Interviewer: The binder covers a surface of helices, strands and loops, mixing hydrophobic and charged side chains, on a SnoaL-like domain-containing protein from Clonostachys.

The target is: METTPAKDLEHDMKATTEKFLRAYVEATQQNDPTVFSATLTSDCRRYIGPPSFLAAMGLPEDFSFTNTEYEDLSRKDMAIWTITSASVKNITVDVANRKSAATSEYVGTLSDGSSFSRNLAWFLDFNEDGSKITRIYQLNDTQEAKDFRLKVEALQAQDGA

The starting minibinder is: SKEKRKEKLEELMEQLKKAYKNYYKNPNPGTEKEFQKMIELLKKFARENSDDDDDLEKEVYLFIFRLFMAL

Co-folded model of the target and the binder:
Amino acid sequence: METTPAKDLEHDMKATTEKFLRAYVEATQQNDPTVFSATLTSDCRRYIGPPSFLAAMGLPEDFSFTNTEYEDLSRKDMAIWTITSASVKNITVDVANRKSAATSEYVGTLSDGSSFSRNLAWFLDFNEDGSKITRIYQLNDTQEAKDFRLKVEALQAQDGA
Amino acid sequence: SKEKRKEKLEELMEQLKKAYKNYYKNPNPGTEKEFQKMIELLKKFARENSDDDDDLEKEVYLFIFRLFMAL
């Protein structure tokens, strides 16, 4: 064999990681939240952290989303925010365990013309060939997340007021 | 009935949303306690009123989560 399976898998996992994280730009620009799930298996589970963020909400440690649940929640807000660029960095691949980690910085615009940024860390599990993600752990800066939610909600209320 | 449960659920959800906004705008032990009380009340309602074909707890968890995050 001229290729090593581990190097092919590492390459594929890295490419899938990048495609998943850049899908945030595509989904919001196309106004299509199903794009968030393009690289996910149908039974993928999405988890949110840090644990203190869930605890503050009174949510169980194992709280997670299906693909459809995440898409439905996102659809409610996508009139307000559009991501215009993604900086995907610090990609680390653990081929033996079929996991990757990365950070992303998203820059975008809100419906009032203002700009925003979000900074996230990600921990992903992969299927056997590295083409699809089977589990997502999204790690947030909790203050950044709360501030962004409230800004989005305020803009949504202006449409109804 | 299911319709009556949904009406009460929506009422509690609105109360929780209000308590969260109060806590966020004026963070202190009093507003924090009221917010946490409303979380527990809503969770308890969902747990006690779930039946075989209704996942009220998941609906409540998704609602609570959305108070905190949009991305």

What kind of evidence are we discussing?

Designer: Every structure and binding outcome here is a computational prediction, not a measurement. Each candidate edits the working design, the best binder so far, and only improvements carry forward.

Interviewer: Editing phenylalanine 68 to tyrosine and methionine 69 to threonine would impair recognition of the target. True?

Designer: True, as predicted. In the binder's tail, Met69 rests against target Ile48, Phe53, Asn140 and Ala145, whereas the shorter threonine only grazes the surface. Tyr68 keeps its predecessor's contacts, so I suspect the threonine, though the edits aren't separated.

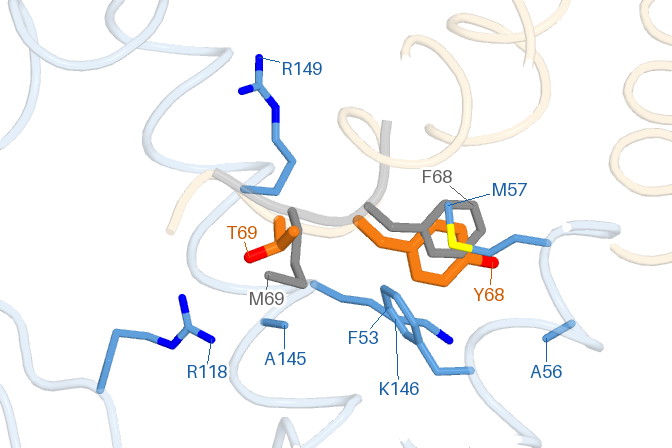
Phenylalanine 68 to tyrosine and methionine 69 to threonine, with old side chains gray, new ones orange, and target residues, including Phe53 and Ala145, blue. Throughout, dashed lines are the polar contacts of just the one model drawn; only those that persist from model to model count as bonds in the text.

Interviewer: Which direction does binding move with isoleucine 64 to lysine and arginine 66 to glycine?

Designer: Sharply downward, in the prediction. Ile64 covers target Met57 and Leu59, and Arg66 pairs with target Asp77. The edited binder can't be placed reliably, but charge against a greasy patch and glycine in a helix are both plausible costs.

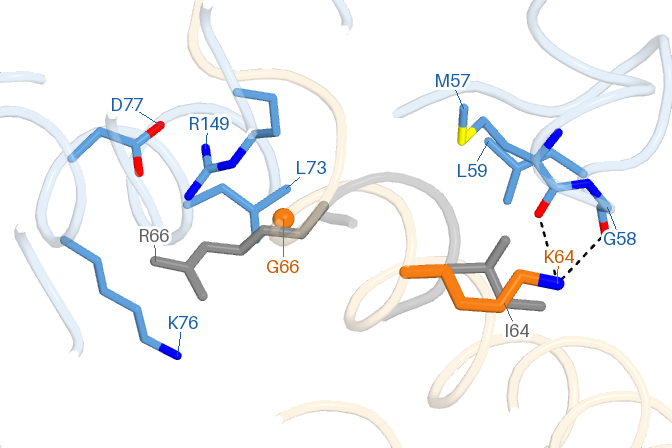
Isoleucine 64 to lysine and arginine 66 to glycine, near target Met57, Leu59 and Asp77.

Interviewer: Should I expect tyrosine 20 to leucine and phenylalanine 68 to valine to leave binding intact, or change it?

Designer: Expect it roughly intact. Contacts with target Leu150 and Lys146 go, but valine still meets target Phe53 and Met57, which may be what matters.

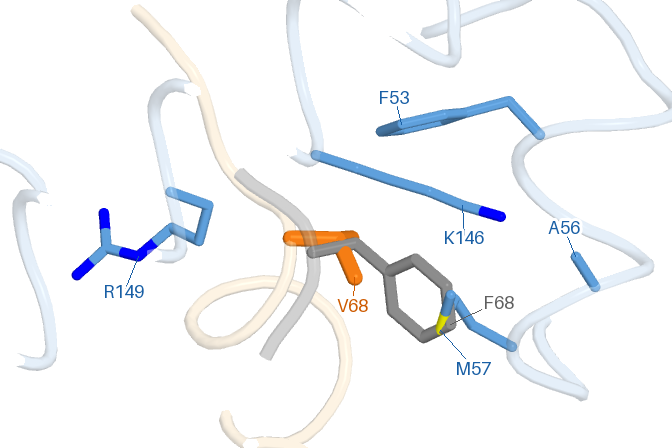
Phenylalanine 68 to valine, near target Phe53, Met57 and Lys146.

Interviewer: How's binding affected by lysine 58 to glutamine?

Designer: Positively, in the model, and this becomes the working design. Lysine, in the binder's third helix, forms a salt bridge with target Glu69 but sits near the positive target Arg45. Neutral glutamine hydrogen-bonds to Glu69 and keeps the bond to target Ser64's backbone, probably while relieving repulsion.

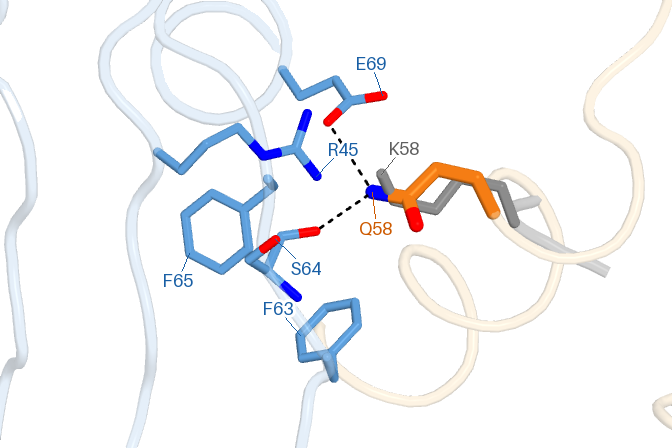
Lysine 58 to glutamine, near target Arg45, Ser64 and Glu69.

Interviewer: Comment on whether leucine 62 to tryptophan with arginine 66 to lysine favors or disfavors binding.

Designer: It strongly disfavors predicted binding. Lysine lacks arginine's salt bridge to target Asp77, tryptophan gives up target Leu73, and binder Gln58 loses target Glu69. The bulky ring may be unsettling its neighbors.

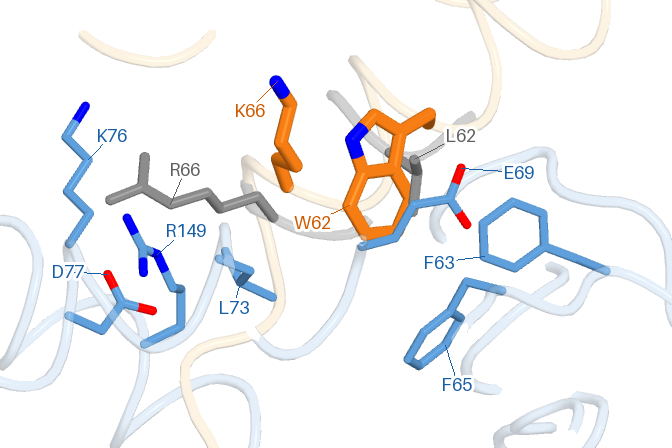
Leucine 62 to tryptophan and arginine 66 to lysine, near target Glu69, Leu73 and Asp77.

Interviewer: Where does glutamine 58 to methionine with tyrosine 61 to aspartate stand relative to the working design?

Designer: Far behind in computed binding. Methionine can't make glutamine's hydrogen bonds. Aspartate loses target Pro60 and puts a charge beside the hydrophobic target Leu59 and Phe63. Either could hurt.

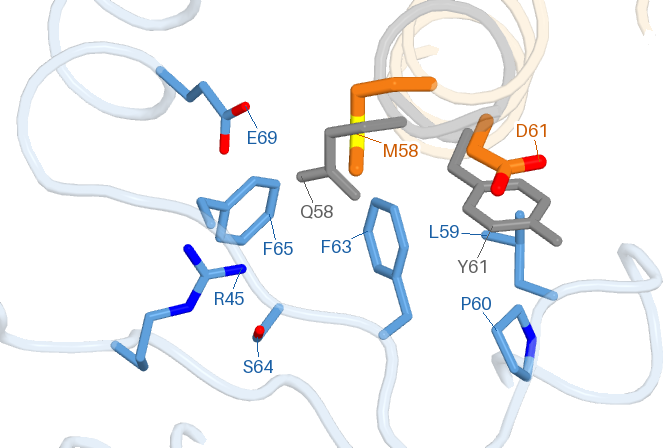
Glutamine 58 to methionine and tyrosine 61 to aspartate, near target Pro60, Phe63 and Glu69.

Interviewer: Editing lysine 43 to arginine and arginine 66 to asparagine would impair recognition. True?

Designer: Not true; predicted recognition stays about steady. Arg43 preserves the hydrogen bond to target Gly58's backbone. Asn66 keeps target Leu73 and a backbone bond to target Arg149 but loses the Asp77 salt bridge, which therefore looks dispensable.

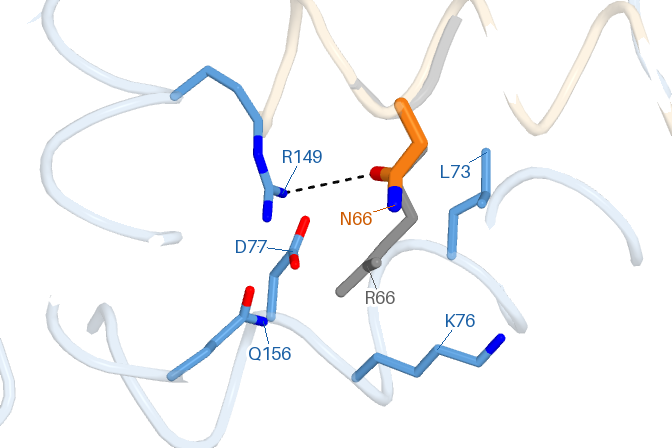
Arginine 66 to asparagine, near target Leu73, Asp77 and Arg149.

Interviewer: Which way does binding move with leucine 62 to phenylalanine and phenylalanine 65 to leucine?

Designer: Steeply downward, as modelled. Phe62 keeps the same partners, Leu65 loses target Ile48 and Leu73, and binder Gln58 loses its bond to target Ser64. This candidate alone can't tell us which edit is responsible.

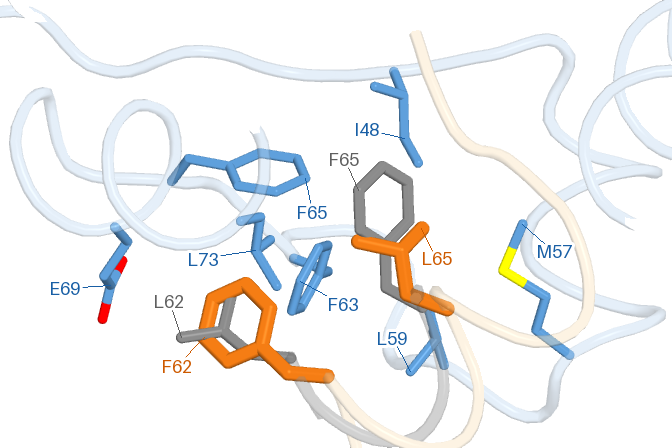
Leucine 62 to phenylalanine and phenylalanine 65 to leucine, near target Ile48, Phe63 and Leu73.

Interviewer: Would tyrosine 61 to arginine and arginine 66 to glutamine leave binding intact, or change it?

Designer: The predicted change is much for the worse. Arg61 still touches target Leu59, Pro60 and Phe63, but brings charge where an aromatic ring lay. Gln66 loses the salt bridge, as the tolerated asparagine does, so my suspicion falls on position 61.

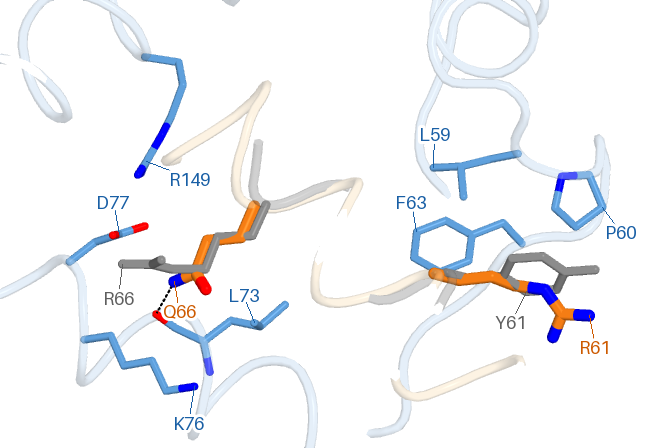
Tyrosine 61 to arginine and arginine 66 to glutamine, near target Pro60, Phe63 and Asp77.

Interviewer: How's binding affected by glutamine 36 to tyrosine and phenylalanine 68 to glutamate?

Designer: Very negatively, by prediction. Tyr36 gains a hydrogen bond to target Ala56's backbone, but binder residues 68 and 69 both lose target Phe53. A carboxylate probably suits this oily patch far less than phenylalanine or valine does.

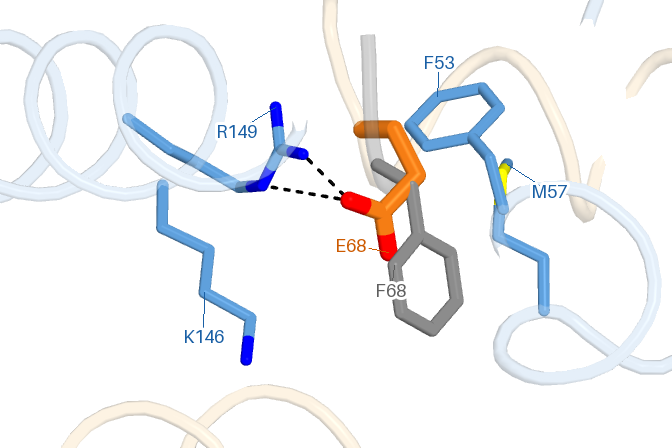
Phenylalanine 68 to glutamate, near target Phe53, Met57 and Lys146.

Interviewer: Does tyrosine 24 to glutamate with phenylalanine 65 to leucine favor or disfavor binding?

Designer: It favors modelled binding, and both edits join the working design. Glu24 only brushes target Leu150, where tyrosine lay against it. Leu65 retains target Met57, Phe63 and Phe65 while losing Ile48 and Leu73. The contacts don't explain the gain. Still, leucine is acceptable here, which casts suspicion on Phe62 in the earlier pairing.

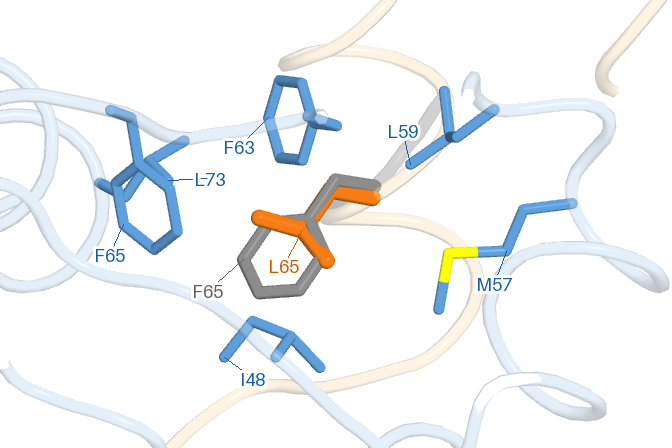
Phenylalanine 65 to leucine, near target Met57, Phe63 and Phe65.

Interviewer: Where does leucine 65 to valine with leucine 71 to tyrosine stand against the working design?

Designer: Far behind, the prediction says. The binder's terminal Leu71 nestles among target Tyr24, Trp81, Arg118 and Phe148. Tyrosine lies instead against target Phe65, Tyr70 and Ser74, perhaps because it doesn't fit that pocket. Valine, a poorer helix former, may add to the cost.

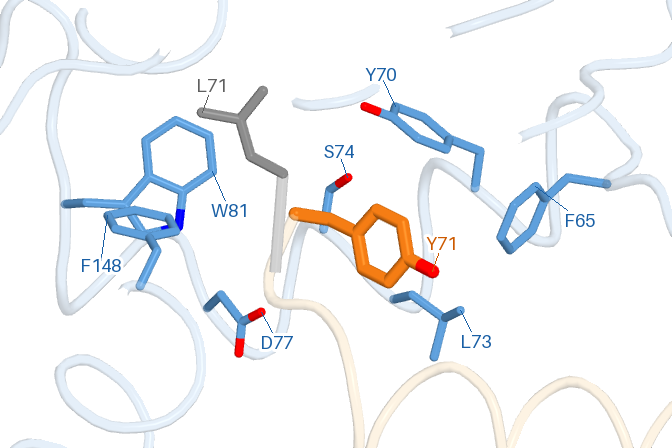
Leucine 71 to tyrosine, near target Tyr70, Ser74 and Trp81.

Interviewer: Editing tyrosine 20 to glutamate and leucine 65 to isoleucine would impair recognition. True?

Designer: True, recognition is expected to suffer. Ile65 adds contact with target Ile48 and Leu59, but binder Glu20 and Glu24 now both sit near target Glu153. Repulsion may outweigh the extra packing.

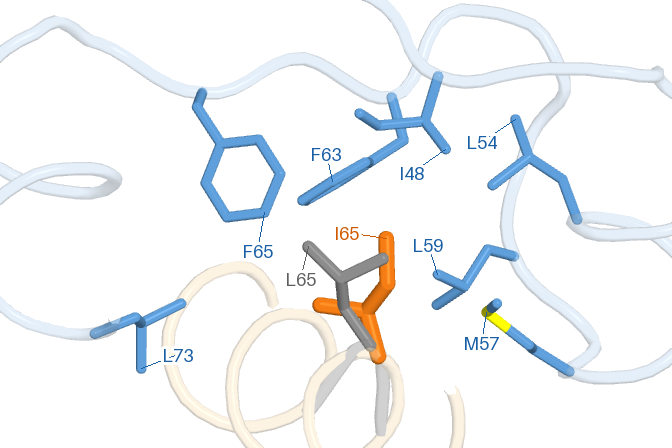
Leucine 65 to isoleucine, near target Ile48, Met57 and Leu59.

Interviewer: Which direction does binding move with alanine 70 to glutamate?

Designer: Downward, as computed. Alanine, in the tail, sits against target Phe148, Arg149 and Val152. Glutamate adds a salt bridge to Arg149 but also presses against the negative target Asp77, which probably costs more than the bridge returns.

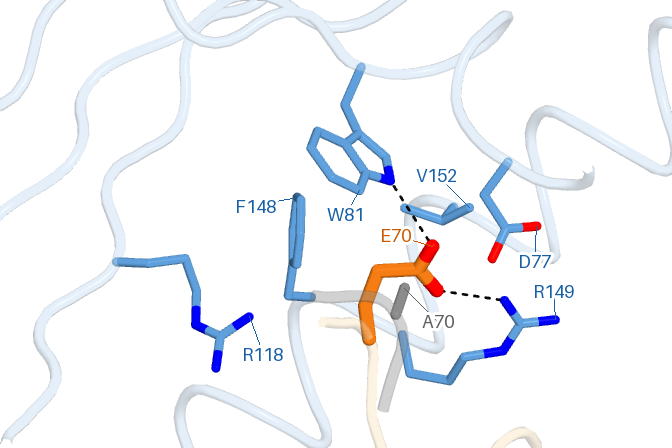
Alanine 70 to glutamate, near target Asp77, Trp81 and Arg149.

Interviewer: Should I expect isoleucine 39 to arginine and alanine 70 to serine to leave binding intact, or change it?

Designer: Expect a change for the better; both enter the working design. Ile39, in the second helix, hardly reaches the target, whereas arginine hydrogen-bonds to the backbone of target Ala56 and Met57. Small, neutral serine hydrogen-bonds to target Asp77 and Trp81 without glutamate's repulsion. Either edit or both may be helping.

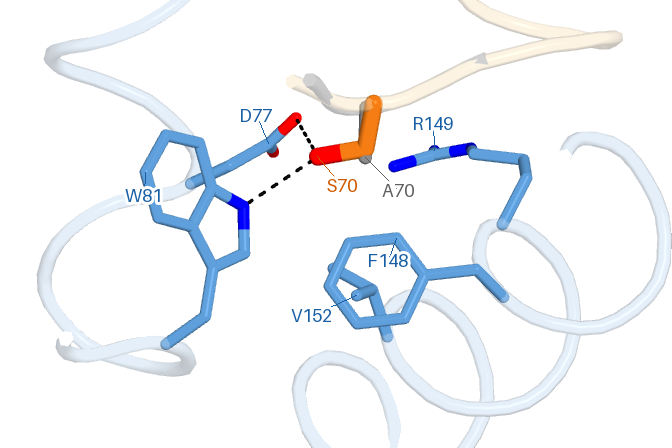
Alanine 70 to serine, near target Asp77, Trp81 and Phe148.

Interviewer: How's binding affected by phenylalanine 68 to tyrosine and leucine 71 to methionine?

Designer: It isn't, really, in the model. Tyrosine adds a hydrogen bond to target Ala56's backbone, and methionine extends to target Phe116 and Arg118. Both largely preserve the existing hydrophobic contacts, which may be why little changes.

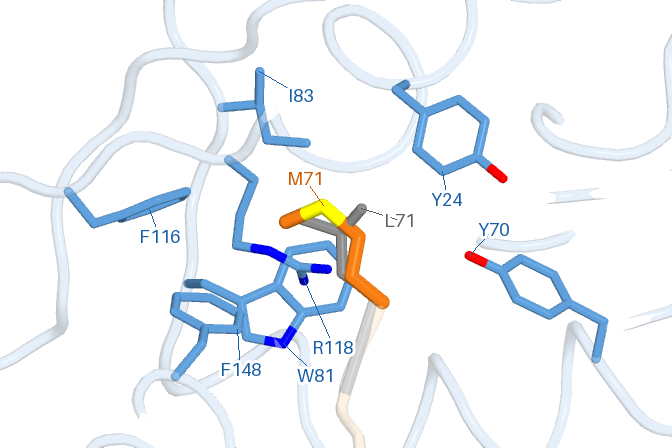
Leucine 71 to methionine, near target Trp81, Phe116 and Arg118.

Interviewer: Does leucine 71 to methionine alone favor or disfavor binding?

Designer: Neither, by prediction. Methionine keeps leucine's contacts with target Tyr24, Trp81, Ile83 and Phe148, and its longer reach brings no clear benefit. The pocket seems to accept either side chain.

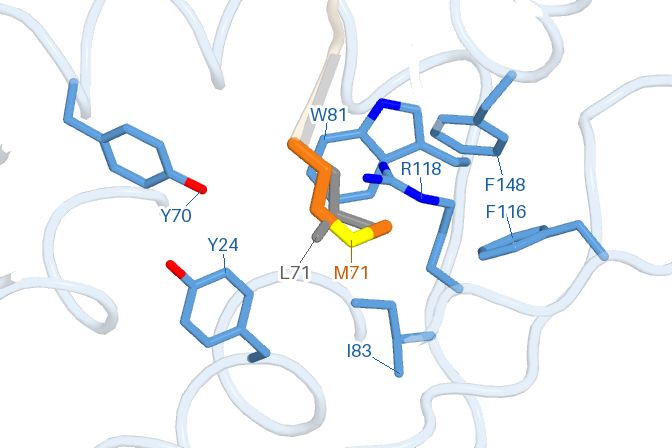
Leucine 71 to methionine, near target Tyr24, Ile83 and Phe148.

Interviewer: Where does phenylalanine 68 to tyrosine alone stand relative to the working design?

Designer: About level in predicted binding. The ring still covers target Phe53 and Met57, gaining the bond to target Ala56 and losing Lys146. That supports threonine 69 as the likely cost when the two were paired.

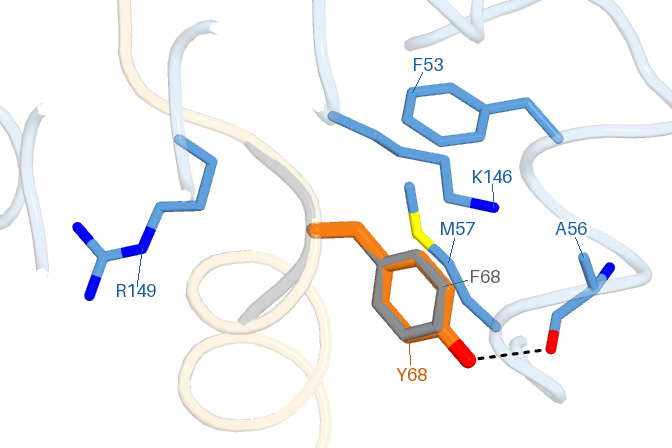
Phenylalanine 68 to tyrosine, near target Phe53, Ala56 and Met57.

Interviewer: Which design comes out best overall?

Designer: The one carrying tyrosine 24 to glutamate, isoleucine 39 to arginine, lysine 58 to glutamine, phenylalanine 65 to leucine and alanine 70 to serine. Its predicted binding is far better than the starting design's, and its interface is modelled with confidence.

Its sequence is: SKEKRKEKLEELMEQLKKAYKNYEKNPNPGTEKEFQKMRELLKKFARENSDDDDDLEQEVYLFILRLFMSL

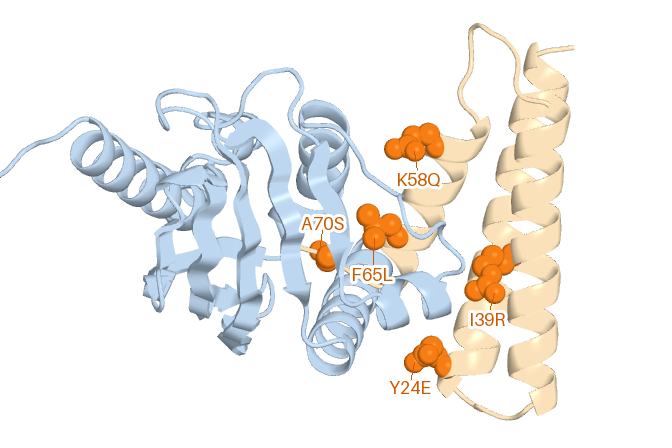
The whole final complex, with the target pale blue, the binder pale orange, and side chains that differ from the start as orange spheres.

Interviewer: What does this target want from a binder?

Designer: The predictions favor a hydrophobic face on the binder's third helix and tail. Tyr61, Leu62, Ile64 and Leu65 cover the target stretch from Met57 to Glu69. Binder position 68 accepts phenylalanine, tyrosine or valine against target Phe53, with Met69 alongside, and position 71 takes leucine or methionine in the pocket by target Trp81.

Around that face, they favor hydrogen bonding: neutral glutamine at binder position 58, and arginine at 39 together with serine at 70. Position 66 can apparently do without its salt bridge.

They disfavor glutamate at 70, beside target Asp77. With less certainty, since the edits come in pairs, they also argue against charge at binder positions 61, 64 and 68, aromatic rings at 62 and 71, glycine at 66, threonine at 69, and further negative charge near target Glu153.